Antibody Fv substitutions against Janthinobacterium immunity protein 22

The target, immunity protein 22 from Janthinobacterium (possibly one domain of it): MGAYGVDGAGRAAKDGEAVSVSDSVPIVHVFVCSGRFASREALQAYLAPTYTEDGDEVPSPFFLETGLTCYEPACFESAMLASPAPLAQLLDGVSYGDSWLAQACADAAAQGVLADTCVCVFAPNQLAHPQRSSLYYVGSYAYAGG

The starting Fv: VH: QVQLQESGPGLVAPSQSLSITCTVSGFSLTSYEMNWVRQPPGKGLEWLGMIQVVGTTSYNSALKSRLSISKDNSKSQVFLKMNSLHTDDTARYYCARQDYNDLDYWGQGTTLTVSS VL: DIVLTQSPASLSASVGETVTITCRASGNAYDRLAWYQQKQGKSPQLLVYSASYLADGVPSRFSGSGSGTQYSLKINSLQPEDFGSYYCQHSGYNTYTFGGGTKLEIK

Backbone model:
Amino acid sequence: MGAYGVDGAGRAAKDGEAVSVSDSVPIVHVFVCSGRFASREALQAYLAPTYTEDGDEVPSPFFLETGLTCYEPACFESAMLASPAPLAQLLDGVSYGDSWLAQACADAAAQGVLADTCVCVFAPNQLAHPQRSSLYYVGSYAYAGG
Amino acid sequence: QVQLQESGPGLVAPSQSLSITCTVSGFSLTSYEMNWVRQPPGKGLEWLGMIQVVGTTSYNSALKSRLSISKDNSKSQVFLKMNSLHTDDTARYYCARQDYNDLDYWGQGTTLTVSS
Amino acid sequence: DIVLTQSPASLSASVGETVTITCRASGNAYDRLAWYQQKQGKSPQLLVYSASYLADGVPSRFSGSGSGTQYSLKINSLQPEDFGSYYCQHSGYNTYTFGGGTKLEIK
Repeated sequence: MGAYGVDGAGRAAKDGEAVSVSDSVPIVHVFVCSGRFASREALQAYLAPTYTEDGDEVPSPFFLETGLTCYEPACFESAMLASPAPLAQLLDGVSYGDSWLAQACADAAAQGVLADTCVCVFAPNQLAHPQRSSLYYVGSYAYAGG
Repeated sequence: QVQLQESGPGLVAPSQSLSITCTVSGFSLTSYEMNWVRQPPGKGLEWLGMIQVVGTTSYNSALKSRLSISKDNSKSQVFLKMNSLHTDDTARYYCARQDYNDLDYWGQGTTLTVSS
Repeated sequence: DIVLTQSPASLSASVGETVTITCRASGNAYDRLAWYQQKQGKSPQLLVYSASYLADGVPSRFSGSGSGTQYSLKINSLQPEDFGSYYCQHSGYNTYTFGGGTKLEIK
């Protein structure tokens, strides 16, 4: 039937602690900014790799900054608003939000975040250095679901 | 080939306004945030504010009521205006390009003296 | 806003010595900390970004380290061209802050 089985369980997740092969808790990494991207196209150019005429991948700025080691675009969720707003407004309807959104919004509020752009990076994507992003790194959160 | 050059009035009287222009080349103001930083003689660096790609601004909270930053993307120019000058505003004023988290290219700066 | 406190404010050292300059943040800086060198009469130049990464062309005798509220710039085997002032800088949410600076004088 299918050529490859899909991983039956999600990848081992990072939650700011040491990762082991038995880890089952997936991690979402949350980033915000304001006044940075004039369009969805500009955001996409920052997030997604490009390719040379020969087909060689050119890492995106986001990939280079954060040390992205697995690029699964279906597990990136982003939102853009016309005007800056509290994080809760950008993340309305975000995947698995019941399990992590409240803490992310509290962290963002404590740091004075009003943002027009949010990027959430879900498993299986892994970021070696999320704090090195030029976007404002709000935090990494374990989430439940799947 | 990335270049930033500030130009300003040099000498201004107290209570007047400062206007400084930063002219850039080798990159587009539609791709990079721009920052203003000043340095009083013999003292350290003080961040004044930034203008974001889309033209919105953020300012040093202590100076916000006196500052205005704007830009003209088509002329490759960024503008700093500061009102109600004091002698303490005497400093060298720099524009700097933001490359993600840091200020990778700086102009040579222009000196403002505020004196009666 | 995060306040950055650099120490020492000034420092004298001989060529060949190793020196360390510190930058303390009033709250977690999340490694959004850069170091700049300013030679007399010149514009600042970026040395270190994201706490520990050298900017292009910076000699390997420079290194940055730290996390949270405590950050350091280390200069191994000082050279005559290293004298000048050093500044840390934090990149907060749409706000930047500089430390007070450290003047390094070579004996």

The starting site centred on two target stretches, Val32 to Ala38 and Ser133 to Tyr137, together with Gln111 to Leu114. CDR-H2 of the heavy chain (HC) paired with the Gly35 backbone, and CDR-H3 reached Ser133, Ser134 and Glu65. From the light chain (LC), LC Tyr30 lay against Gln111, LC Arg32 met Tyr136 and Tyr137, and LC Tyr93 occupied a largely hydrophobic patch formed by Val32, Cys33, Val113, Leu114 and Tyr136.

Antibody residues carry HC or LC and are numbered sequentially along each chain; unprefixed residues are the target's. Every structure and binding outcome here was computed, not measured. Each trial modified the template, meaning the best design so far.

1. HC Y100F + LC D31L was predicted to be neutral for binding. In CDR-H3, phenylalanine kept the tyrosine's contacts with Glu65 and Ser134, suggesting that the hydroxyl contributed little. In CDR-L1, the aspartate had no lasting contact, and leucine only grazed Gln131. The starting design remained the template.

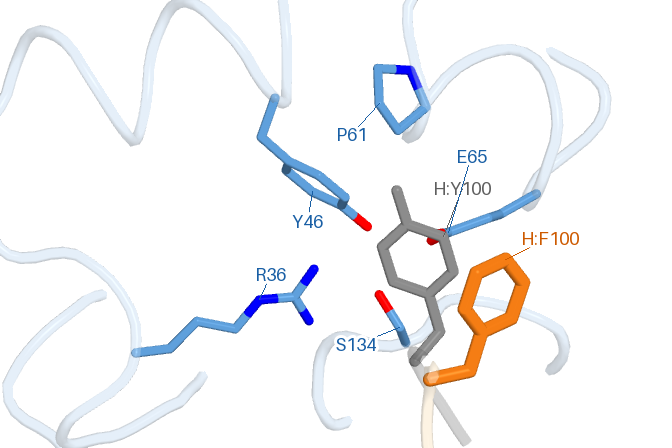
HC Y100F, with the old side chain gray, the new one orange, and target residues including Glu65 and Ser134 blue. The close-ups each come from a single predicted structure, whose polar contacts are dashed; the discussion ignores those that don't recur across predictions.

2. The HC Y100P + LC D31S variant was expected to bind about as well as the template. Proline kept the Ser134 contact but gave up Glu65, while LC Ser31 stayed clear of the target. An aromatic ring at HC 100 therefore seemed dispensable. Neither substitution was kept.

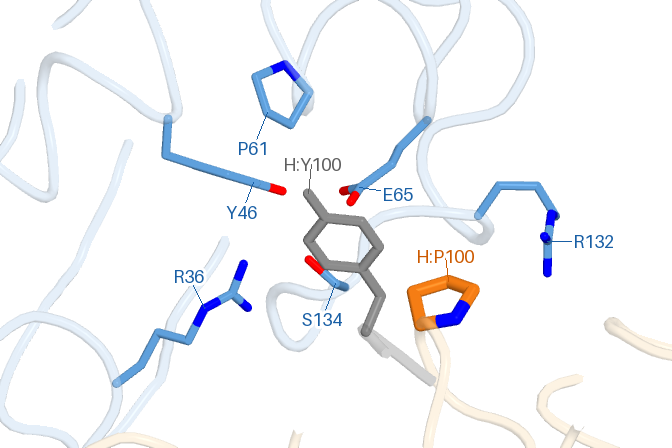
HC Y100P with target Glu65, Arg132 and Ser134.

3. According to the prediction, LC Y30F + LC Y53K bound worse than the template. LC Phe30 still lay against Gln111, and the CDR-L2 lysine lost only a marginal contact with His129. The pose shifted, however, and despite some gains elsewhere, the hydrogen bonds from HC Asn101 to Ser133 and from LC Asn94 to Ser34 disappeared. Either substitution could have been responsible, and both were dropped.

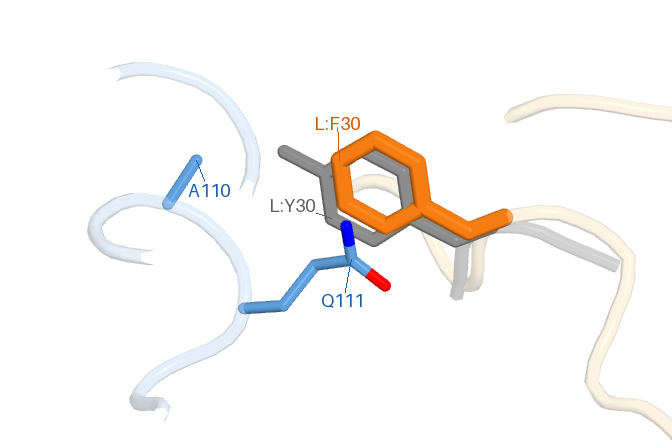
LC Y30F with target Ala110 and Gln111, the old binder superimposed on the new pose.

4. Taken as a whole, HC Y100M + LC Y53D + LC Y93W was modelled as binding more tightly than the template. In CDR-L3, tryptophan gave up the tyrosine's hydrogen bond to Ser34 but kept the one to the Leu114 backbone, and its larger ring extended the packing to Ser34, Gly112 and Ala115. LC Asp53 replaced a glancing contact with a salt bridge to Arg132, while HC Met100 retained Glu65 but lost Ser134. Broader packing and charge pairing were both plausible contributors. All three substitutions were carried forward.

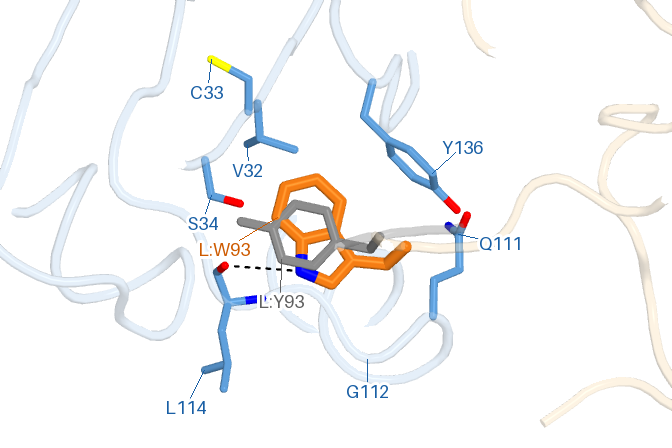
LC Y93W with target Val32, Cys33, Ser34, Gly112, Leu114 and Tyr136.

5. For HC M100Y + LC W93Y, the computed verdict was destabilizing for binding. These reversions regained contacts with Ser34 and Ser134, but the CDR-L3 footprint shrank and HC Asn101 lost its bond to Ser133. Since HC 100 had tolerated other residues, losing tryptophan was the likelier cause, although it was not tested alone. The template stood.

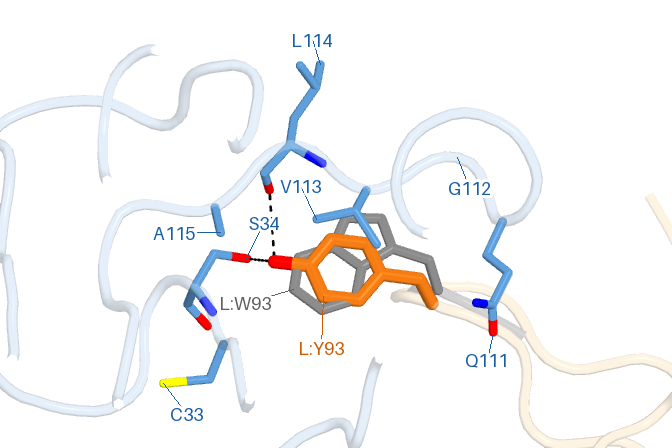
LC W93Y with target Ser34, Gly112, Leu114 and Ala115.

6. The HC E33R + HC D99N + LC L54S variant was expected to bind far less avidly than the template and was discarded. In CDR-H1, HC 33 exchanged a faint contact with Arg36 for one with Ser134; the other two positions had no stable contact before or after. HC Gln52 lost its bond to the Ser34 backbone. Added positive charge near Arg36 may have been unfavorable, but the contacts hardly explained so large a drop.

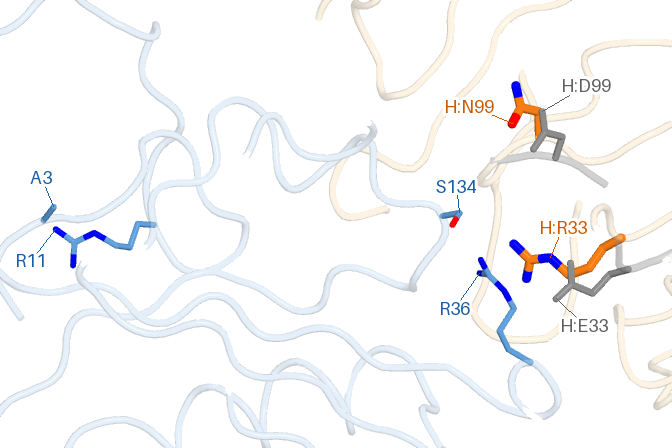
HC E33R + HC D99N with target Ala3, Arg11, Arg36 and Ser134.

7. According to the prediction, HC V54D + HC D99G bound much like the template, which was retained. In CDR-H2, aspartate preserved the backbone bond to Gly35 but lost Ala38 and approached the like-charged Asp116. HC 99 remained out of contact. Hydrogen bonds to the Ser34 and Ser133 backbones gave way to two with the Gln131 backbone, so gains and losses may have cancelled.

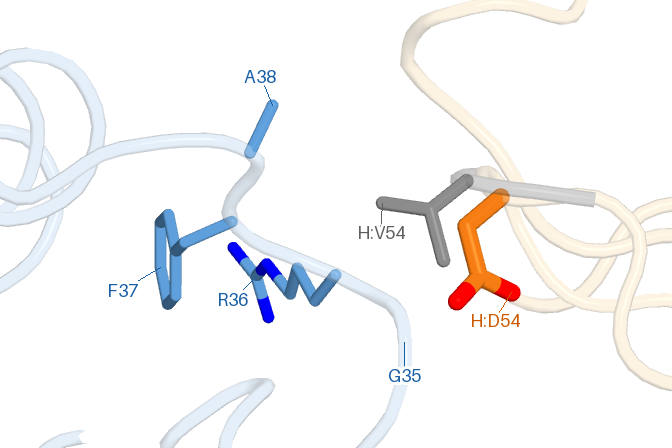
HC V54D with target Gly35, Arg36, Phe37 and Ala38.

8. Taken together, HC S31T + HC Y32H + LC N94D gave predicted binding about as tight as the template's. Neither CDR-H1 position engaged the target steadily with either residue. LC Asn94 had only brushed Ser34 in this template, so there was apparently little to lose when aspartate let go. None was adopted.

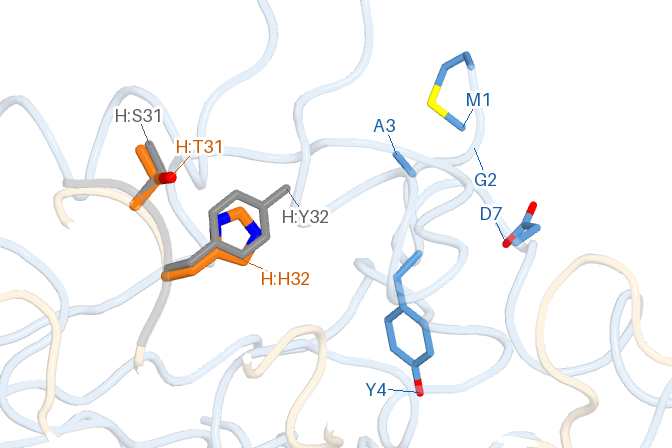
HC S31T + HC Y32H with target Met1, Ala3, Tyr4 and Asp7.

9. HC V53Y + LC D53A was computed to destabilize binding and was rejected. The CDR-H2 tyrosine formed a hydrogen bond to Arg36, but both HC 53 and HC Val54 lost their backbone pairing with Gly35. Alanine, lacking a carboxylate, also removed the salt bridge to Arg132. Either loss could have accounted for the result.

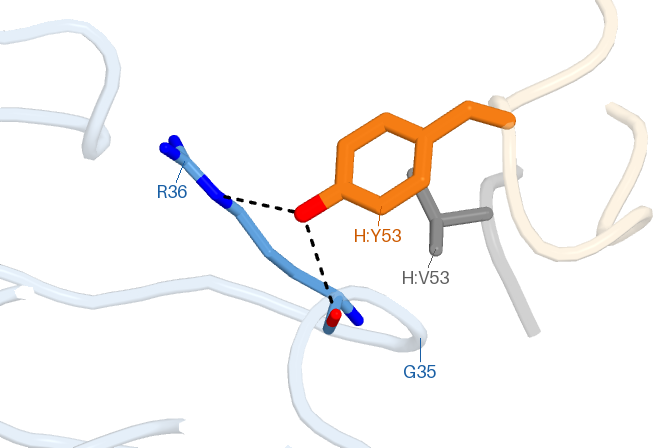
HC V53Y with target Gly35 and Arg36.

10. The LC Y49L + LC D53T + LC W93V variant was expected to bind far less avidly than the template. Valine reached only Val113 and Tyr136, abandoning most of the tryptophan's patch and its bond to Leu114. Threonine lost the Arg132 salt bridge, while framework position LC 49 made no lasting contact either way. Weakening two anchors at once probably explained the large decline, and the template stood.

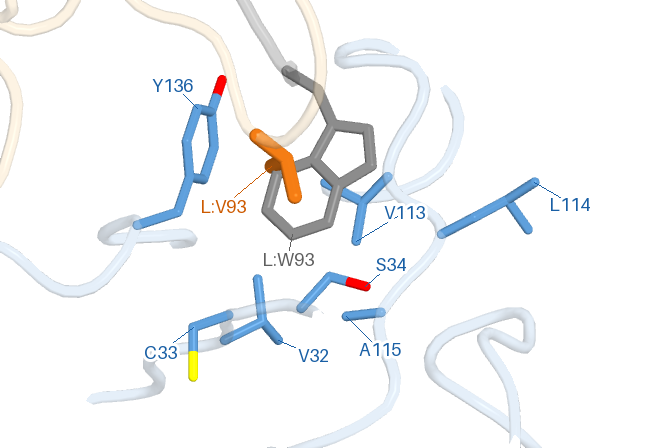
LC W93V with target Val32, Cys33, Val113, Leu114 and Tyr136.

11. According to the prediction, HC V53R + LC Y49L bound better than the template, and both substitutions were carried forward. Like valine, arginine paired with the Gly35 backbone and lay against Arg36, although it brought two positive charges close together. LC Leu49, like the tyrosine, had no persistent contact. The contacts did not explain this gain, and neither substitution could be credited alone.

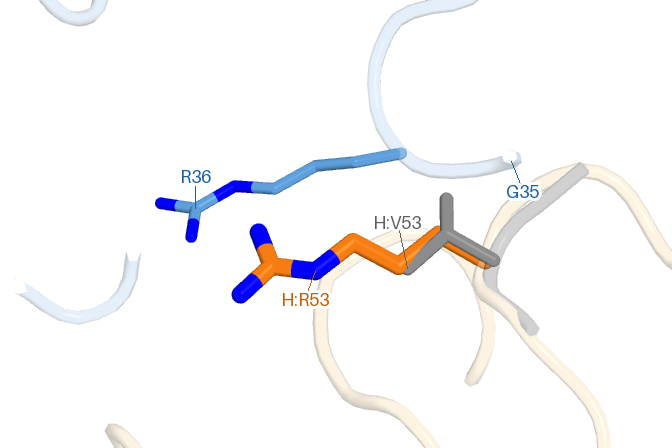
HC V53R with target Gly35 and Arg36.

12. As a pair, HC R53Y + LC Y30E gave far weaker modelled binding than the template and was dropped. Tyrosine at HC 53 again traded the Gly35 backbone bond for a bond to Arg36. LC Glu30 lost the ring's packing against Gln111 and merely skimmed Gln131. LC Trp93 also lost its Gly112 contact and Leu114 bond, so the damage appeared to involve both chains.

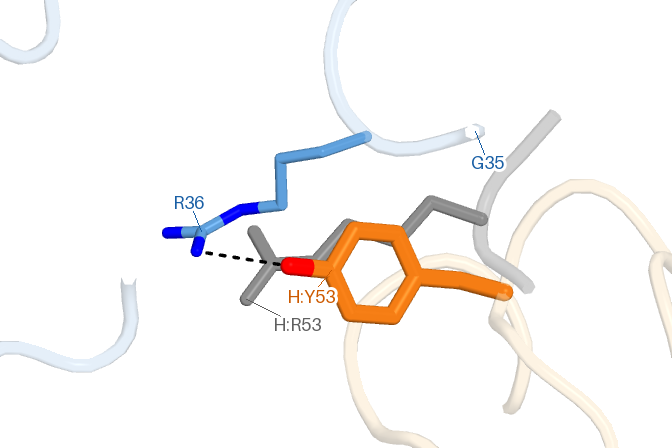
HC R53Y with target Gly35 and Arg36.

13. For HC D104E + LC R32K, the computed verdict was stabilizing for binding, and this variant became the template. The CDR-L1 lysine stayed against Tyr136 and restored a hydrogen bond to the Tyr137 backbone that arginine had made at the start but since lost. HC Asn101 gained a bond to Leu135, and LC Tyr30 reached Asp107, while HC Met100 left Glu65. The smaller cation may have fitted better, though an indirect effect of HC 104, a CDR-H3 position without steady contact, remained possible.

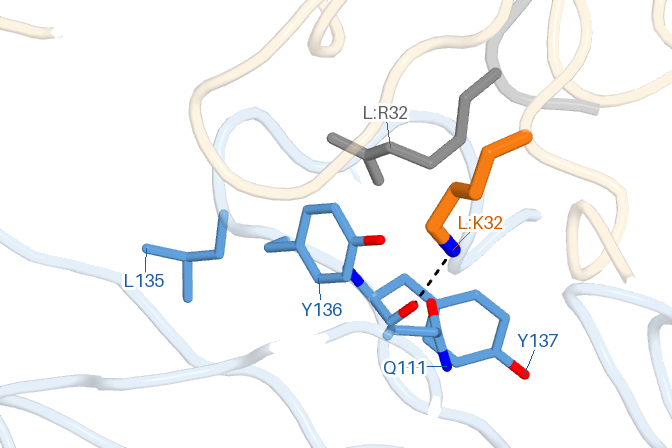
LC R32K with target Gln111, Leu135, Tyr136 and Tyr137.

14. The HC N101H + LC Y30E variant was expected to bind less avidly than the template and was not kept. Histidine preserved the bonds to the Ser133 and Leu135 backbones and added contact with Ser134. Glutamate, however, reduced the tyrosine's packing across helical Asp107, Ala110 and Gln111 to a slight touch on Gln111. That made LC Y30E the likelier cause, consistent with trial 12.

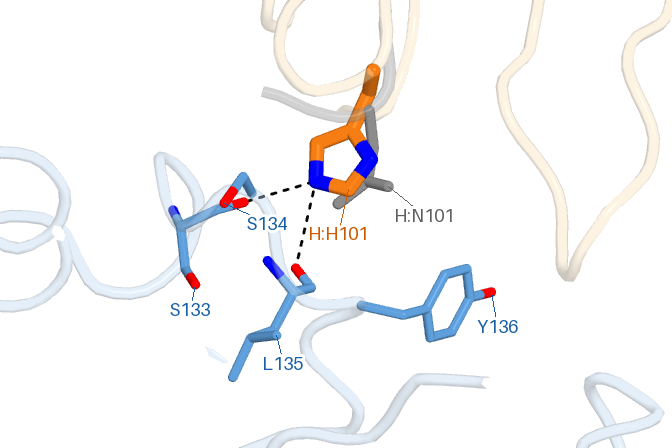
HC N101H with target Ser133, Ser134, Leu135 and Tyr136.

15. According to the prediction, HC Q52Y + LC L49E + LC D56E bound about as well as the template, which stayed. The CDR-H2 tyrosine kept the Gly35 contact but lost both hydrogen bonds to Ser34. LC Glu49 lost faint contacts with Gln131 and Arg132, and lengthening LC Asp56 in CDR-L2 broke its salt bridge to Arg132. HC Met100 moved from Arg132 to Glu65 and Ser134, but it was unclear why so many losses were tolerated.

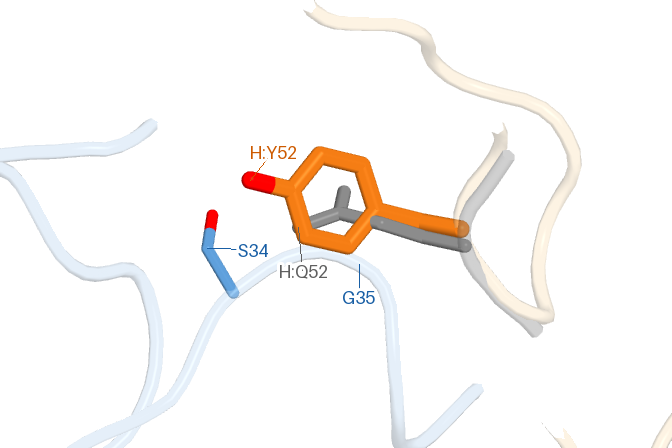
HC Q52Y with target Ser34 and Gly35.

16. Taken as a whole, LC L49Y + LC S50N + LC G92Y was modelled as binding far less tightly than the template and was discarded. LC 49 remained marginal, LC Asn50 in CDR-L2 added a bond to the Gln131 backbone, and LC Tyr92 reached Gln111 where glycine had grazed Tyr136. Elsewhere, HC Gln52 lost a bond to Ser34, LC Asp53 lost one to Gln131, and LC Tyr30 left Asp107. Bulk beside LC Trp93 may have strained CDR-L3, though the contacts did not establish this.

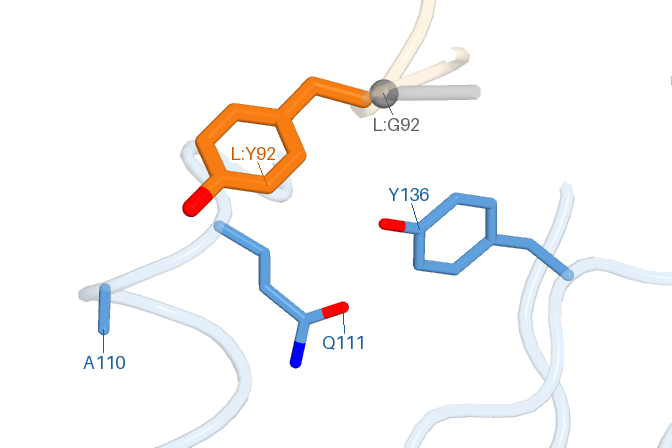
LC G92Y with target Ala110, Gln111 and Tyr136.

17. LC L54Y + LC A55W + LC N94L was predicted to be neutral for binding and was not adopted. In CDR-L2, LC 54 bonded to Arg132 through its backbone, which tyrosine did too, while LC Trp55 lost the alanine's slight contact with that residue. LC 94 and HC Gln52 each lost a hydrogen bond to Ser34, again suggesting that these bonds mattered little.

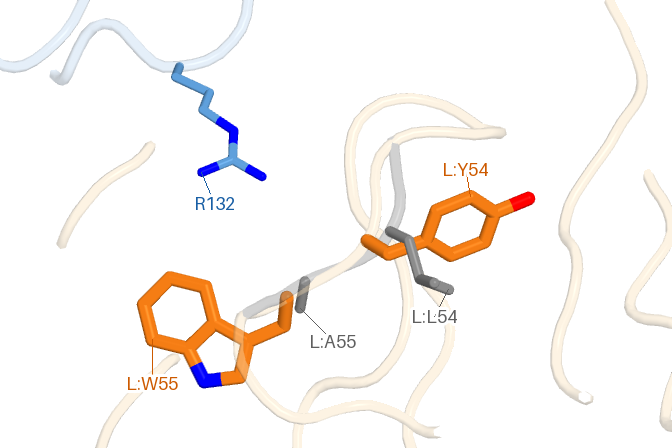
LC L54Y + LC A55W with target Arg132.

The best design came from trial 13 and was predicted to bind far better than the start, with a confidently modelled interface. It carried HC V53R + HC Y100M + HC D104E + LC R32K + LC Y49L + LC Y53D + LC Y93W.

Its sequence: VH: QVQLQESGPGLVAPSQSLSITCTVSGFSLTSYEMNWVRQPPGKGLEWLGMIQRVGTTSYNSALKSRLSISKDNSKSQVFLKMNSLHTDDTARYYCARQDMNDLEYWGQGTTLTVSS VL: DIVLTQSPASLSASVGETVTITCRASGNAYDKLAWYQQKQGKSPQLLVLSASDLADGVPSRFSGSGSGTQYSLKINSLQPEDFGSYYCQHSGWNTYTFGGGTKLEIK

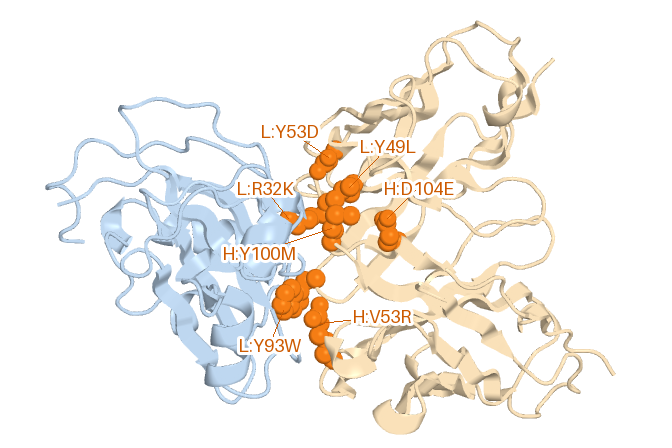
The final complex, with the target pale blue, the binder pale orange, and side chains that differ from the start as orange spheres.

Because substitutions always came in groups, the preferences of individual positions remained inferences. On the light chain, the predictions favored a large aromatic at LC 93, preferably tryptophan, covering the hydrophobic patch and bonding to the Leu114 backbone. They also favored aspartate at LC 53 to pair with Arg132, tyrosine at LC 30 against the helix bearing Gln111, and lysine at LC 32 beside Tyr136 and Tyr137.

On the heavy chain, they favored hydrogen bonds to the target's backbone: HC 53 and HC 54 paired with Gly35, as arginine and valine in the best design, and a polar HC 101 reaching Ser133 and Leu135. HC 100 appeared tolerant, as did the Ser34 partners HC 52 and LC 94.

The predictions disfavored designs with a small residue at LC 93, glutamate at LC 30, tyrosine at HC 53, or loss of the acid at LC 53. Arginine at HC 33 and tyrosine at LC 92 also looked worth avoiding, though each appeared in only one combination.